The surface this antibody Fv covers on Stage III sporulation protein SpoAB from Dorea is almost entirely helical. It is rich in arginines and acidic residues, with a few aromatic and aliphatic side chains among them.

Target sequence: MIKAIGAVMVILAGSGWGMLQAAKIEECYRQMRYLRKLIFRIRSEIRYSRRVLPEAFLSVGSEAQEPYKMWLLSLYERLENRQGTSLAGIWEEETRTHLPVIGIPQDMLESLIRLGGELGTIDIEMQVRTLDLYLEQMEQKMEDMRTEQKEKIRLYQCIGVTGGVFLAIILL

Starting Fv: VH: EVQLVESGGGLVQPKGSLKLSCAASGFTFSDKYMNWVRQAPGKGLEWVARIRTKSNNYVTYYADSVKDRFTISRDDSQSMLYLQMNNLKTEDTAMYYCVRDPFDYWGQGTSVTVSS VL: DIQMTQSPASLSASVGETVTITCRASGNDYGVPAWFQQKQGKSPQLLVYNANRLIDGVPSRFSGSGSGTQYSLKINSLQPEDFGSYYCQHESLTTITFGGGTKLEIK

All structures are models, and every effect on binding is calculated rather than measured. Numbering runs sequentially along each chain, not by an antibody scheme. Each step mutates the parent, the best design so far.

## Step 1

Q: What do heavy-chain Pro102→Ser in CDR-H3 and light-chain Tyr49→Ile in the framework do?

A: Predicted affinity decreases, so the parent stays. Both new residues still touch target Tyr48, but heavy-chain contacts with target Arg129 and Asp132 are lost elsewhere. Removing a rigid proline and an aromatic ring may shift how the Fv sits.

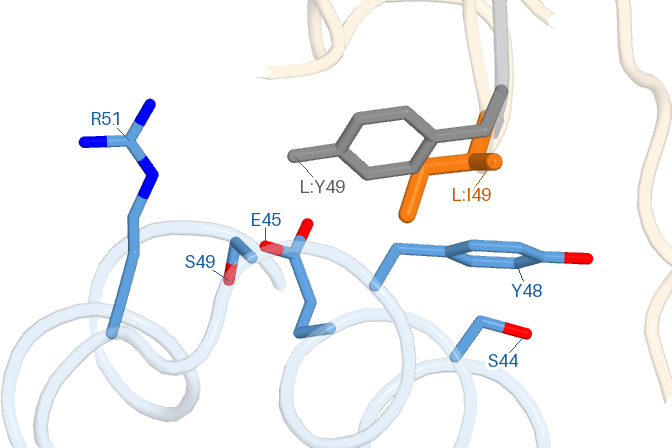
Light-chain Tyr49→Ile near target Glu45 and Tyr48, with the old side chain gray, the new one orange and target residues blue. The close-ups each come from a single predicted structure, whose polar contacts are dashed; the discussion ignores those that don't recur across predictions.

## Step 2

Q: How does heavy-chain Ser55→Asp fare with light-chain Asp29→Tyr/Arg53→Leu/Ser92→Trp?

A: The variant is predicted to bind far more weakly and is dropped. Its placement is uncertain, so new contacts are unknown. The mutations remove light-chain salt bridges from Asp29 to target Arg33 and Arg36, and from Arg53 to target Glu45, a plausible cost.

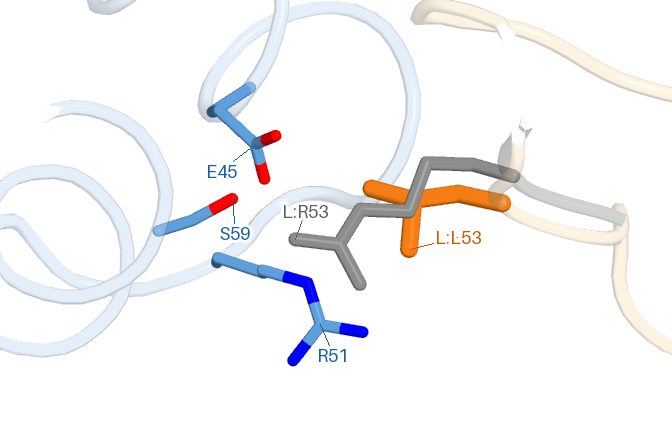
Light-chain Arg53→Leu near target Glu45, Arg51 and Ser59.

## Step 3

Q: What follows from heavy-chain Asp31→Tyr/Arg52→Asn/Pro102→Gln plus light-chain Asn28→Trp?

A: Predicted affinity decreases sharply, with no reliable docked model, and the parent remains. Asparagine cannot reproduce the salt bridge from heavy-chain Arg52 to target Glu136, and glutamine replaces a proline resting on target Arg47 and Tyr48. Either could contribute.

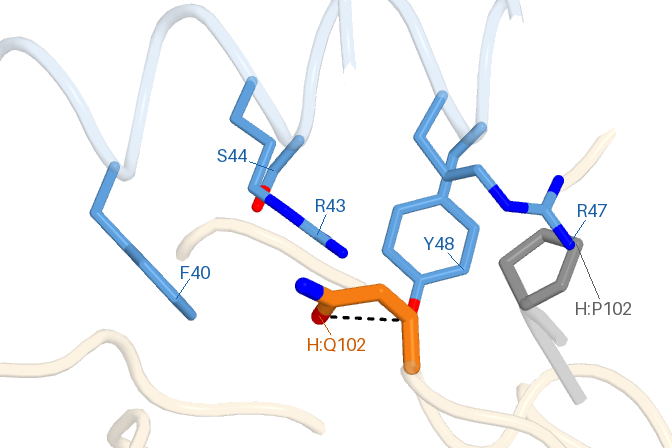
Heavy-chain Pro102→Gln near target Arg47 and Tyr48.

## Step 4

Q: What is the effect of heavy-chain Asp31→Val and light-chain Gly31→Asn, both in CDR1 loops?

A: Predicted affinity is essentially unchanged, and neither is kept. Heavy-chain Val31 retains the hydrogen bond to target Arg129, which uses the backbone and so needs no particular side chain. Its added packing on target Glu125 and Arg129, and that of light-chain Asn31 on target Lys37, bring no net benefit.

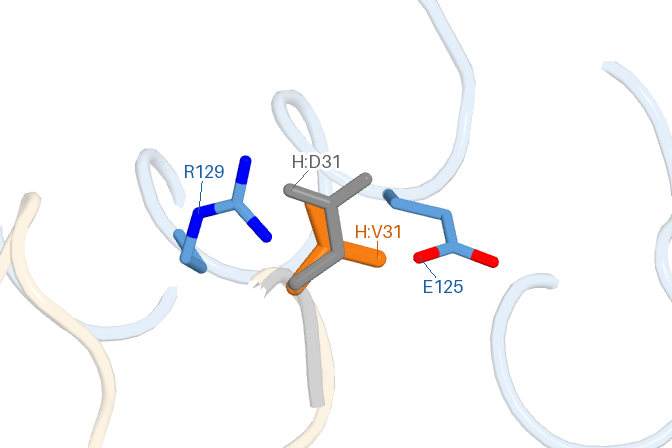
Heavy-chain Asp31→Val beside target Glu125 and Arg129.

## Step 5

Q: What happens with heavy-chain Asp31→Glu/Asn56→Phe and light-chain Tyr30→Pro/Tyr49→Thr?

A: The set is predicted to weaken binding greatly and is discarded. No dependable pose emerges, so the cause is uncertain. Proline cannot make the hydrogen bonds from light-chain Tyr30 to target Arg36 and Glu139, and threonine offers target Tyr48 less surface than light-chain Tyr49 does.

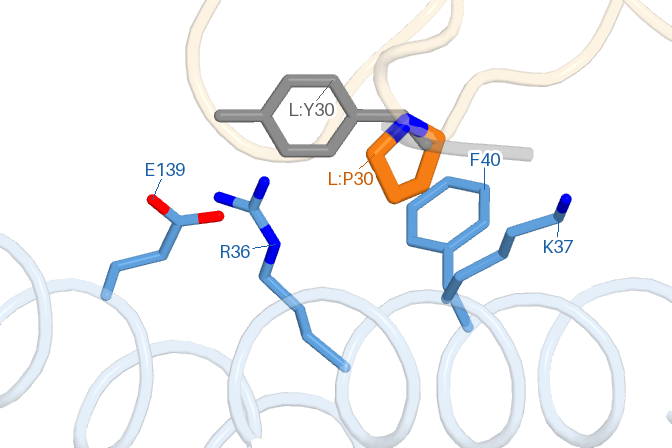
Light-chain Tyr30→Pro near target Arg36, Phe40 and Glu139.

## Step 6

Q: How do heavy-chain Asn56→Leu/Pro102→Gly and light-chain Asp29→Ile/Arg53→Lys compare with the parent?

A: Predicted affinity decreases steeply, and the parent stands. The model cannot place this variant with confidence. Glycine may loosen CDR-H3 where it meets target Arg47 and Tyr48, while isoleucine removes the charge facing target Arg33 and Arg36.

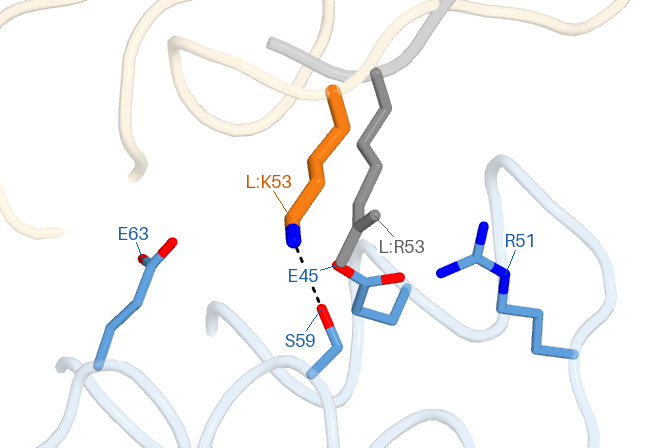
Light-chain Arg53→Lys near target Glu45, Ser59 and Glu63.

## Step 7

Q: What does light-chain Tyr30→Asp/Val32→Glu in CDR-L1 do?

A: It is predicted to strengthen binding and becomes the parent. Light-chain Asp30 trades tyrosine's hydrogen bonds for a salt bridge to target Arg36 and packs on target Phe40. Light-chain Glu32, replacing a valine with no lasting contact, pairs with target Lys37 and lies against target Arg41. Two added carboxylates appear to suit this basic stretch of helix.

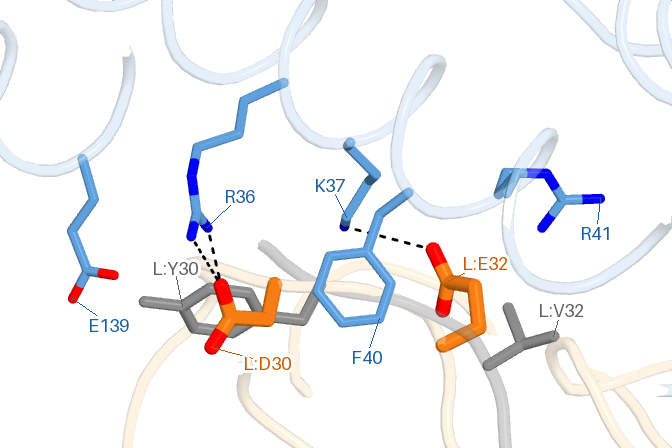
Light-chain Tyr30→Asp/Val32→Glu near target Arg36, Lys37, Phe40 and Arg41.

## Step 8

Q: What comes of heavy-chain Tyr33→Asp in CDR-H1 with light-chain Arg53→Tyr in CDR-L2?

A: The pair is predicted to bind much more weakly and is set aside. Heavy-chain Asp33 loses the hydrogen bond to target Asp132, whose charge it now shares. Light-chain Tyr53 merely packs on target Glu45, where arginine bridges to Glu45 and Glu63 and hydrogen-bonds to Ser59. Both sites seem to lose a match for target acids.

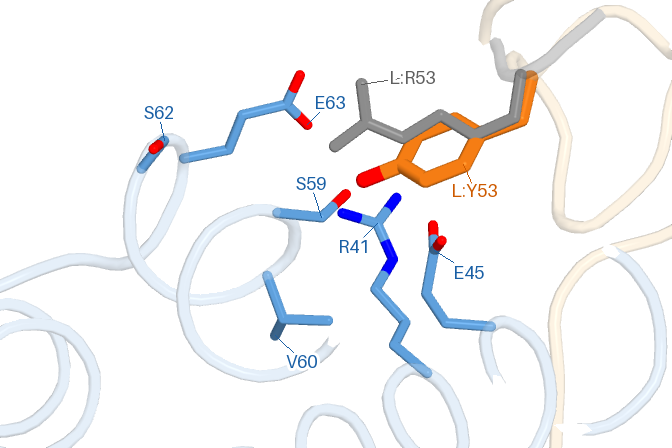
Light-chain Arg53→Tyr near target Glu45, Ser59 and Glu63.

## Step 9

Q: How does heavy-chain Arg52→Ser/Pro102→Thr, in CDR-H2 and CDR-H3, fare?

A: Predicted affinity decreases markedly, so neither is adopted. Heavy-chain Thr102 keeps the packing on target Arg47 and Tyr48, but short, neutral Ser52 gives up the salt bridge to target Glu136. The bridge from heavy-chain Lys32 to target Glu125 also disappears. Lost charge pairs are a likely explanation, though the proline may matter too.

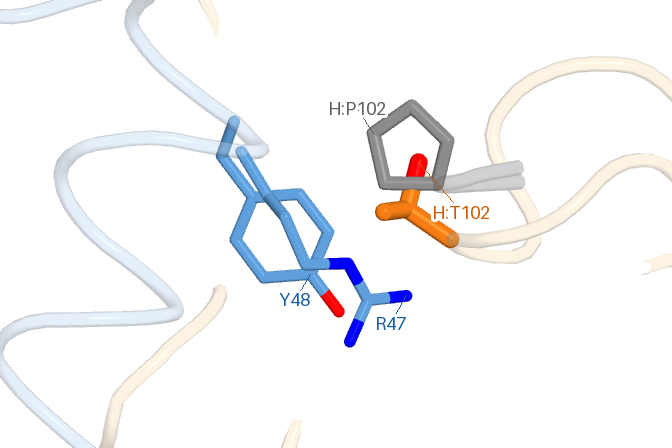
Heavy-chain Pro102→Thr beside target Arg47 and Tyr48.

## Step 10

Q: What results from heavy-chain Asp101→Leu plus light-chain Asp29→Glu/Glu32→Met/Arg53→Ala?

A: The combination is predicted to weaken binding severely, and the parent is retained. The pose is unreliable, but three salt-bridging residues become nonpolar: heavy-chain Asp101, which pairs with target Arg47, light-chain Glu32 with target Lys37, and light-chain Arg53 with target Glu45 and Glu63.

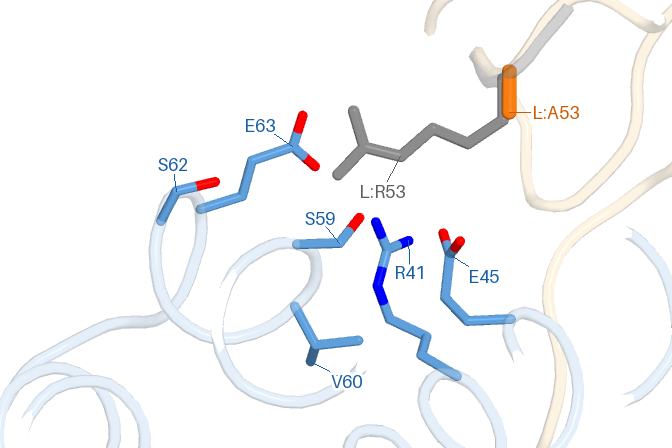
Light-chain Arg53→Ala, laid onto the parent's pose, near target Glu45, Ser59 and Glu63.

## Step 11

Q: What do heavy-chain Asp101→Thr and light-chain Asn28→Gln/Tyr49→His/Leu93→Phe do?

A: Predicted affinity decreases greatly, without a trustworthy pose, and none is kept. The salt bridge to target Arg47 is again removed. Histidine may miss the hydrogen bonds from light-chain Tyr49 to target Glu45 and Ser49, and phenylalanine may crowd the CDR-L3 site by target Phe40 and Leu135.

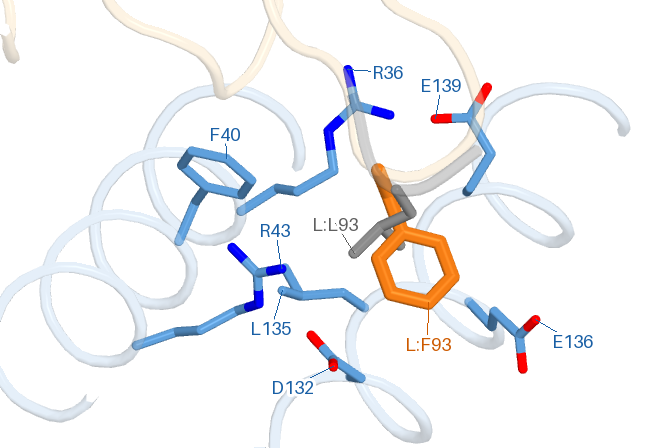
Light-chain Leu93→Phe near target Phe40, Asp132, Leu135 and Glu136.

## Step 12

Q: What is the effect of heavy-chain Thr53→Asp/Asn56→Leu with light-chain Arg53→Lys/Ser92→Thr?

A: This variant is predicted to bind more tightly, and all four carry forward. In CDR-H2, heavy-chain Asp53 adds a salt bridge to target Arg129, while Leu56 extends its packing from that arginine to target Leu133. Light-chain Lys53 loses target Glu45 but keeps Ser59 and Glu63, and avoids the like-charge approach to Arg41. Light-chain Thr92, like serine, only grazes target Phe40. The gain cannot be assigned to one mutation, but the leucine and lysine, also present in step 6, are evidently tolerated here.

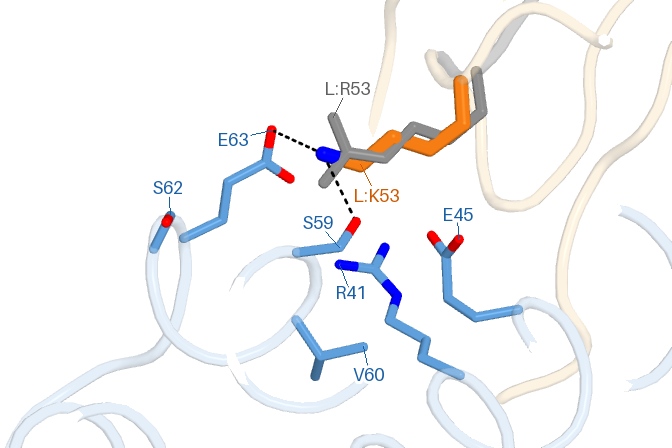
Light-chain Arg53→Lys near target Arg41, Glu45, Ser59 and Glu63.

## Step 13

Q: How does heavy-chain Arg52→Ile/Ser55→Asp/Leu56→Arg perform with light-chain Leu93→Asp?

A: Predicted affinity decreases sharply, leaving the parent in place. Heavy-chain Ile52 loses target Glu136, which Arg56 picks up while abandoning target Arg129 and Leu133. Heavy-chain Asp55 bridges to target Arg129, and light-chain Asp93 to target Arg36. These new pairs apparently cannot repay the losses, which include light-chain Leu93's packing on target Phe40, Asp132, Leu135 and Glu136.

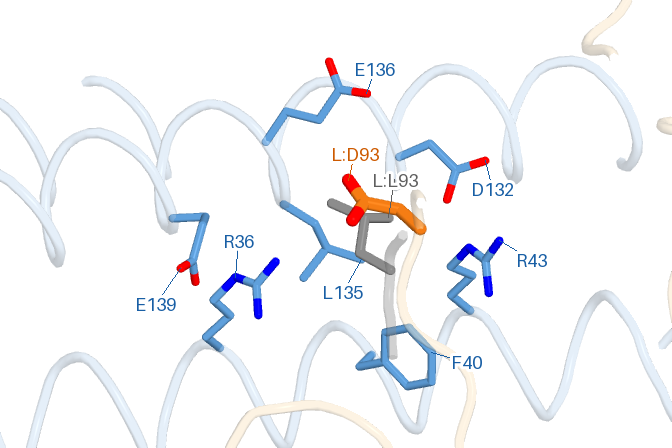
Light-chain Leu93→Asp near target Arg36, Phe40 and Leu135.

## Step 14

Q: What follows from heavy-chain Phe103→Tyr and light-chain Asp30→Tyr/Lys53→Tyr/Leu93→Ser?

A: They are predicted to weaken binding substantially and are dropped. The light-chain tyrosines forfeit salt bridges, to target Arg33 and Arg36 at position 30 and to target Glu63 at 53. Light-chain Ser93 hydrogen-bonds to target Glu139 but keeps only Leu135 among leucine's packing partners. Heavy-chain position 103 stays peripheral, so the light-chain losses probably dominate.

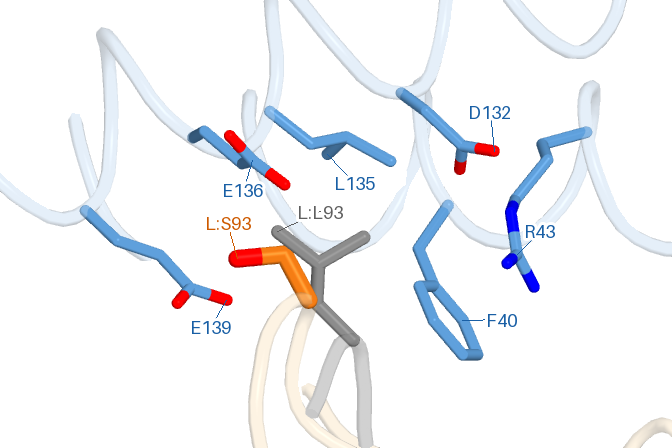
Light-chain Leu93→Ser near target Phe40, Leu135 and Glu139.

## Step 15

Q: What happens with heavy-chain Asp53→Thr/Leu56→Phe/Asn57→Gly and light-chain Glu32→Val?

A: The design is predicted to bind far more weakly, so the parent holds. Two reversions remove salt bridges, from heavy-chain Asp53 to target Arg129 and from light-chain Glu32 to target Arg41, supporting a role for these acids. Heavy-chain Phe56 also leaves target Arg129, packing on Asp132, Leu133 and Glu136. Heavy-chain position 57 makes no stable contact either way.

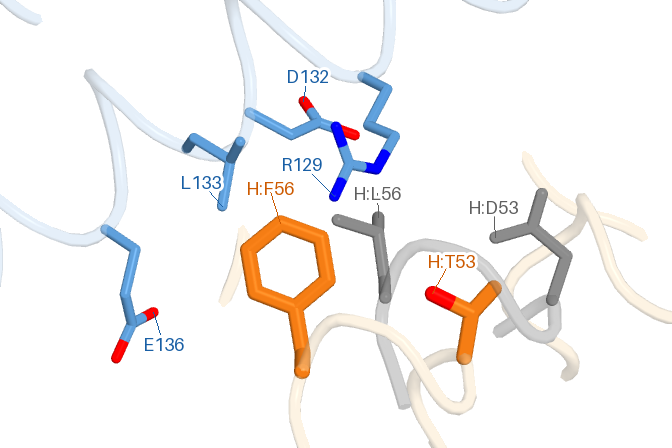
Heavy-chain Asp53→Thr/Leu56→Phe near target Arg129, Asp132, Leu133 and Glu136.

## Step 16

Q: What comes of heavy-chain Asp104→Asn with light-chain Asp29→Ile/Pro33→Leu/Glu91→Asp?

A: Predicted affinity increases, making this the new parent. In CDR-L3, the shorter light-chain Asp91 keeps the salt bridge to target Arg47 but loses a hydrogen bond to target Tyr48. The other three positions have no consistent target contact before or after. Elsewhere, light-chain Glu32 takes over target Arg36 from Asp30, and heavy-chain Ser55 meets target Met126. The contacts do not clearly explain the gain; the loops may settle differently.

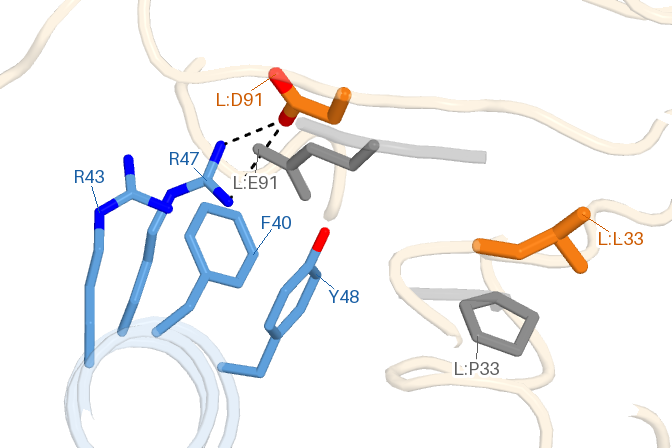
Light-chain Pro33→Leu/Glu91→Asp near target Phe40, Arg43, Arg47 and Tyr48.

## Step 17

Q: How does light-chain Asn50→Tyr/Leu93→Gly, in CDR-L2 and CDR-L3, compare?

A: Predicted affinity decreases heavily, and the parent stays. Light-chain Tyr50 exchanges a hydrogen bond to target Ser44 for packing on target Phe40 and Arg41. Glycine gives up all of light-chain Leu93's packing on target Phe40, Arg43, Asp132, Leu135 and Glu136, probably the greater loss.

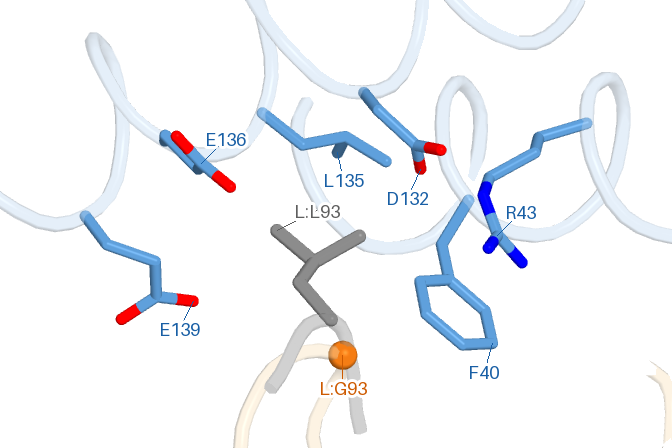
Light-chain Leu93→Gly near target Phe40, Arg43, Leu135 and Glu136.

## The resulting design

The best design comes from step 16 and includes the mutations of steps 7 and 12. It has a confidently modelled interface and is predicted to bind far more tightly than the start.

Final Fv: VH: EVQLVESGGGLVQPKGSLKLSCAASGFTFSDKYMNWVRQAPGKGLEWVARIRDKSLNYVTYYADSVKDRFTISRDDSQSMLYLQMNNLKTEDTAMYYCVRDPFNYWGQGTSVTVSS VL: DIQMTQSPASLSASVGETVTITCRASGNIDGELAWFQQKQGKSPQLLVYNANKLIDGVPSRFSGSGSGTQYSLKINSLQPEDFGSYYCQHDTLTTITFGGGTKLEIK

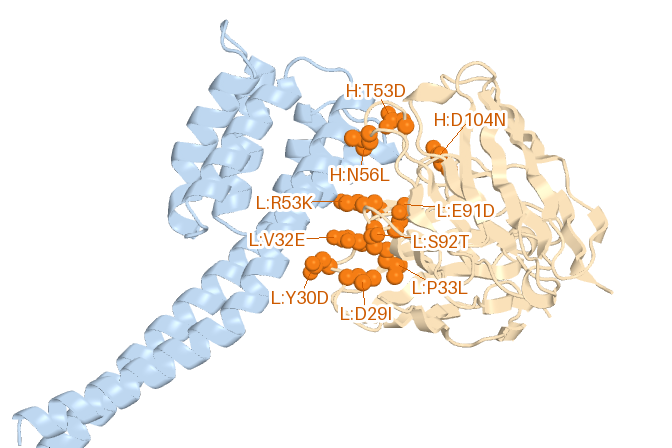
The whole final complex, with the target pale blue, the binder pale orange and side chains that differ from the start as orange spheres.

## What this target wants

Mutations always come in groups here, so preferences at single positions are inferences. The predictions favor acids facing the target's basic residues: light-chain Asp30 and Glu32 along target Arg33 to Arg41, heavy-chain Asp101 and light-chain Asp91 at target Arg47, and heavy-chain Asp53 at target Arg129. They favor bases facing its acids: heavy-chain Lys32 at target Glu125, heavy-chain Arg52 at target Glu136, and light-chain Lys53 at target Glu63.

Between these pairs, the models prefer leucine at light-chain 93, against target Phe40 and Leu135, and at heavy-chain 56, against target Leu133. Heavy-chain Pro102 and light-chain Tyr49 cover target Tyr48, while heavy-chain Tyr33 hydrogen-bonds to target Asp132.

The predictions argue against neutralizing these charged positions, replacing that proline or those tyrosines, or trading the packing of light-chain Leu93 for a polar contact or a gap.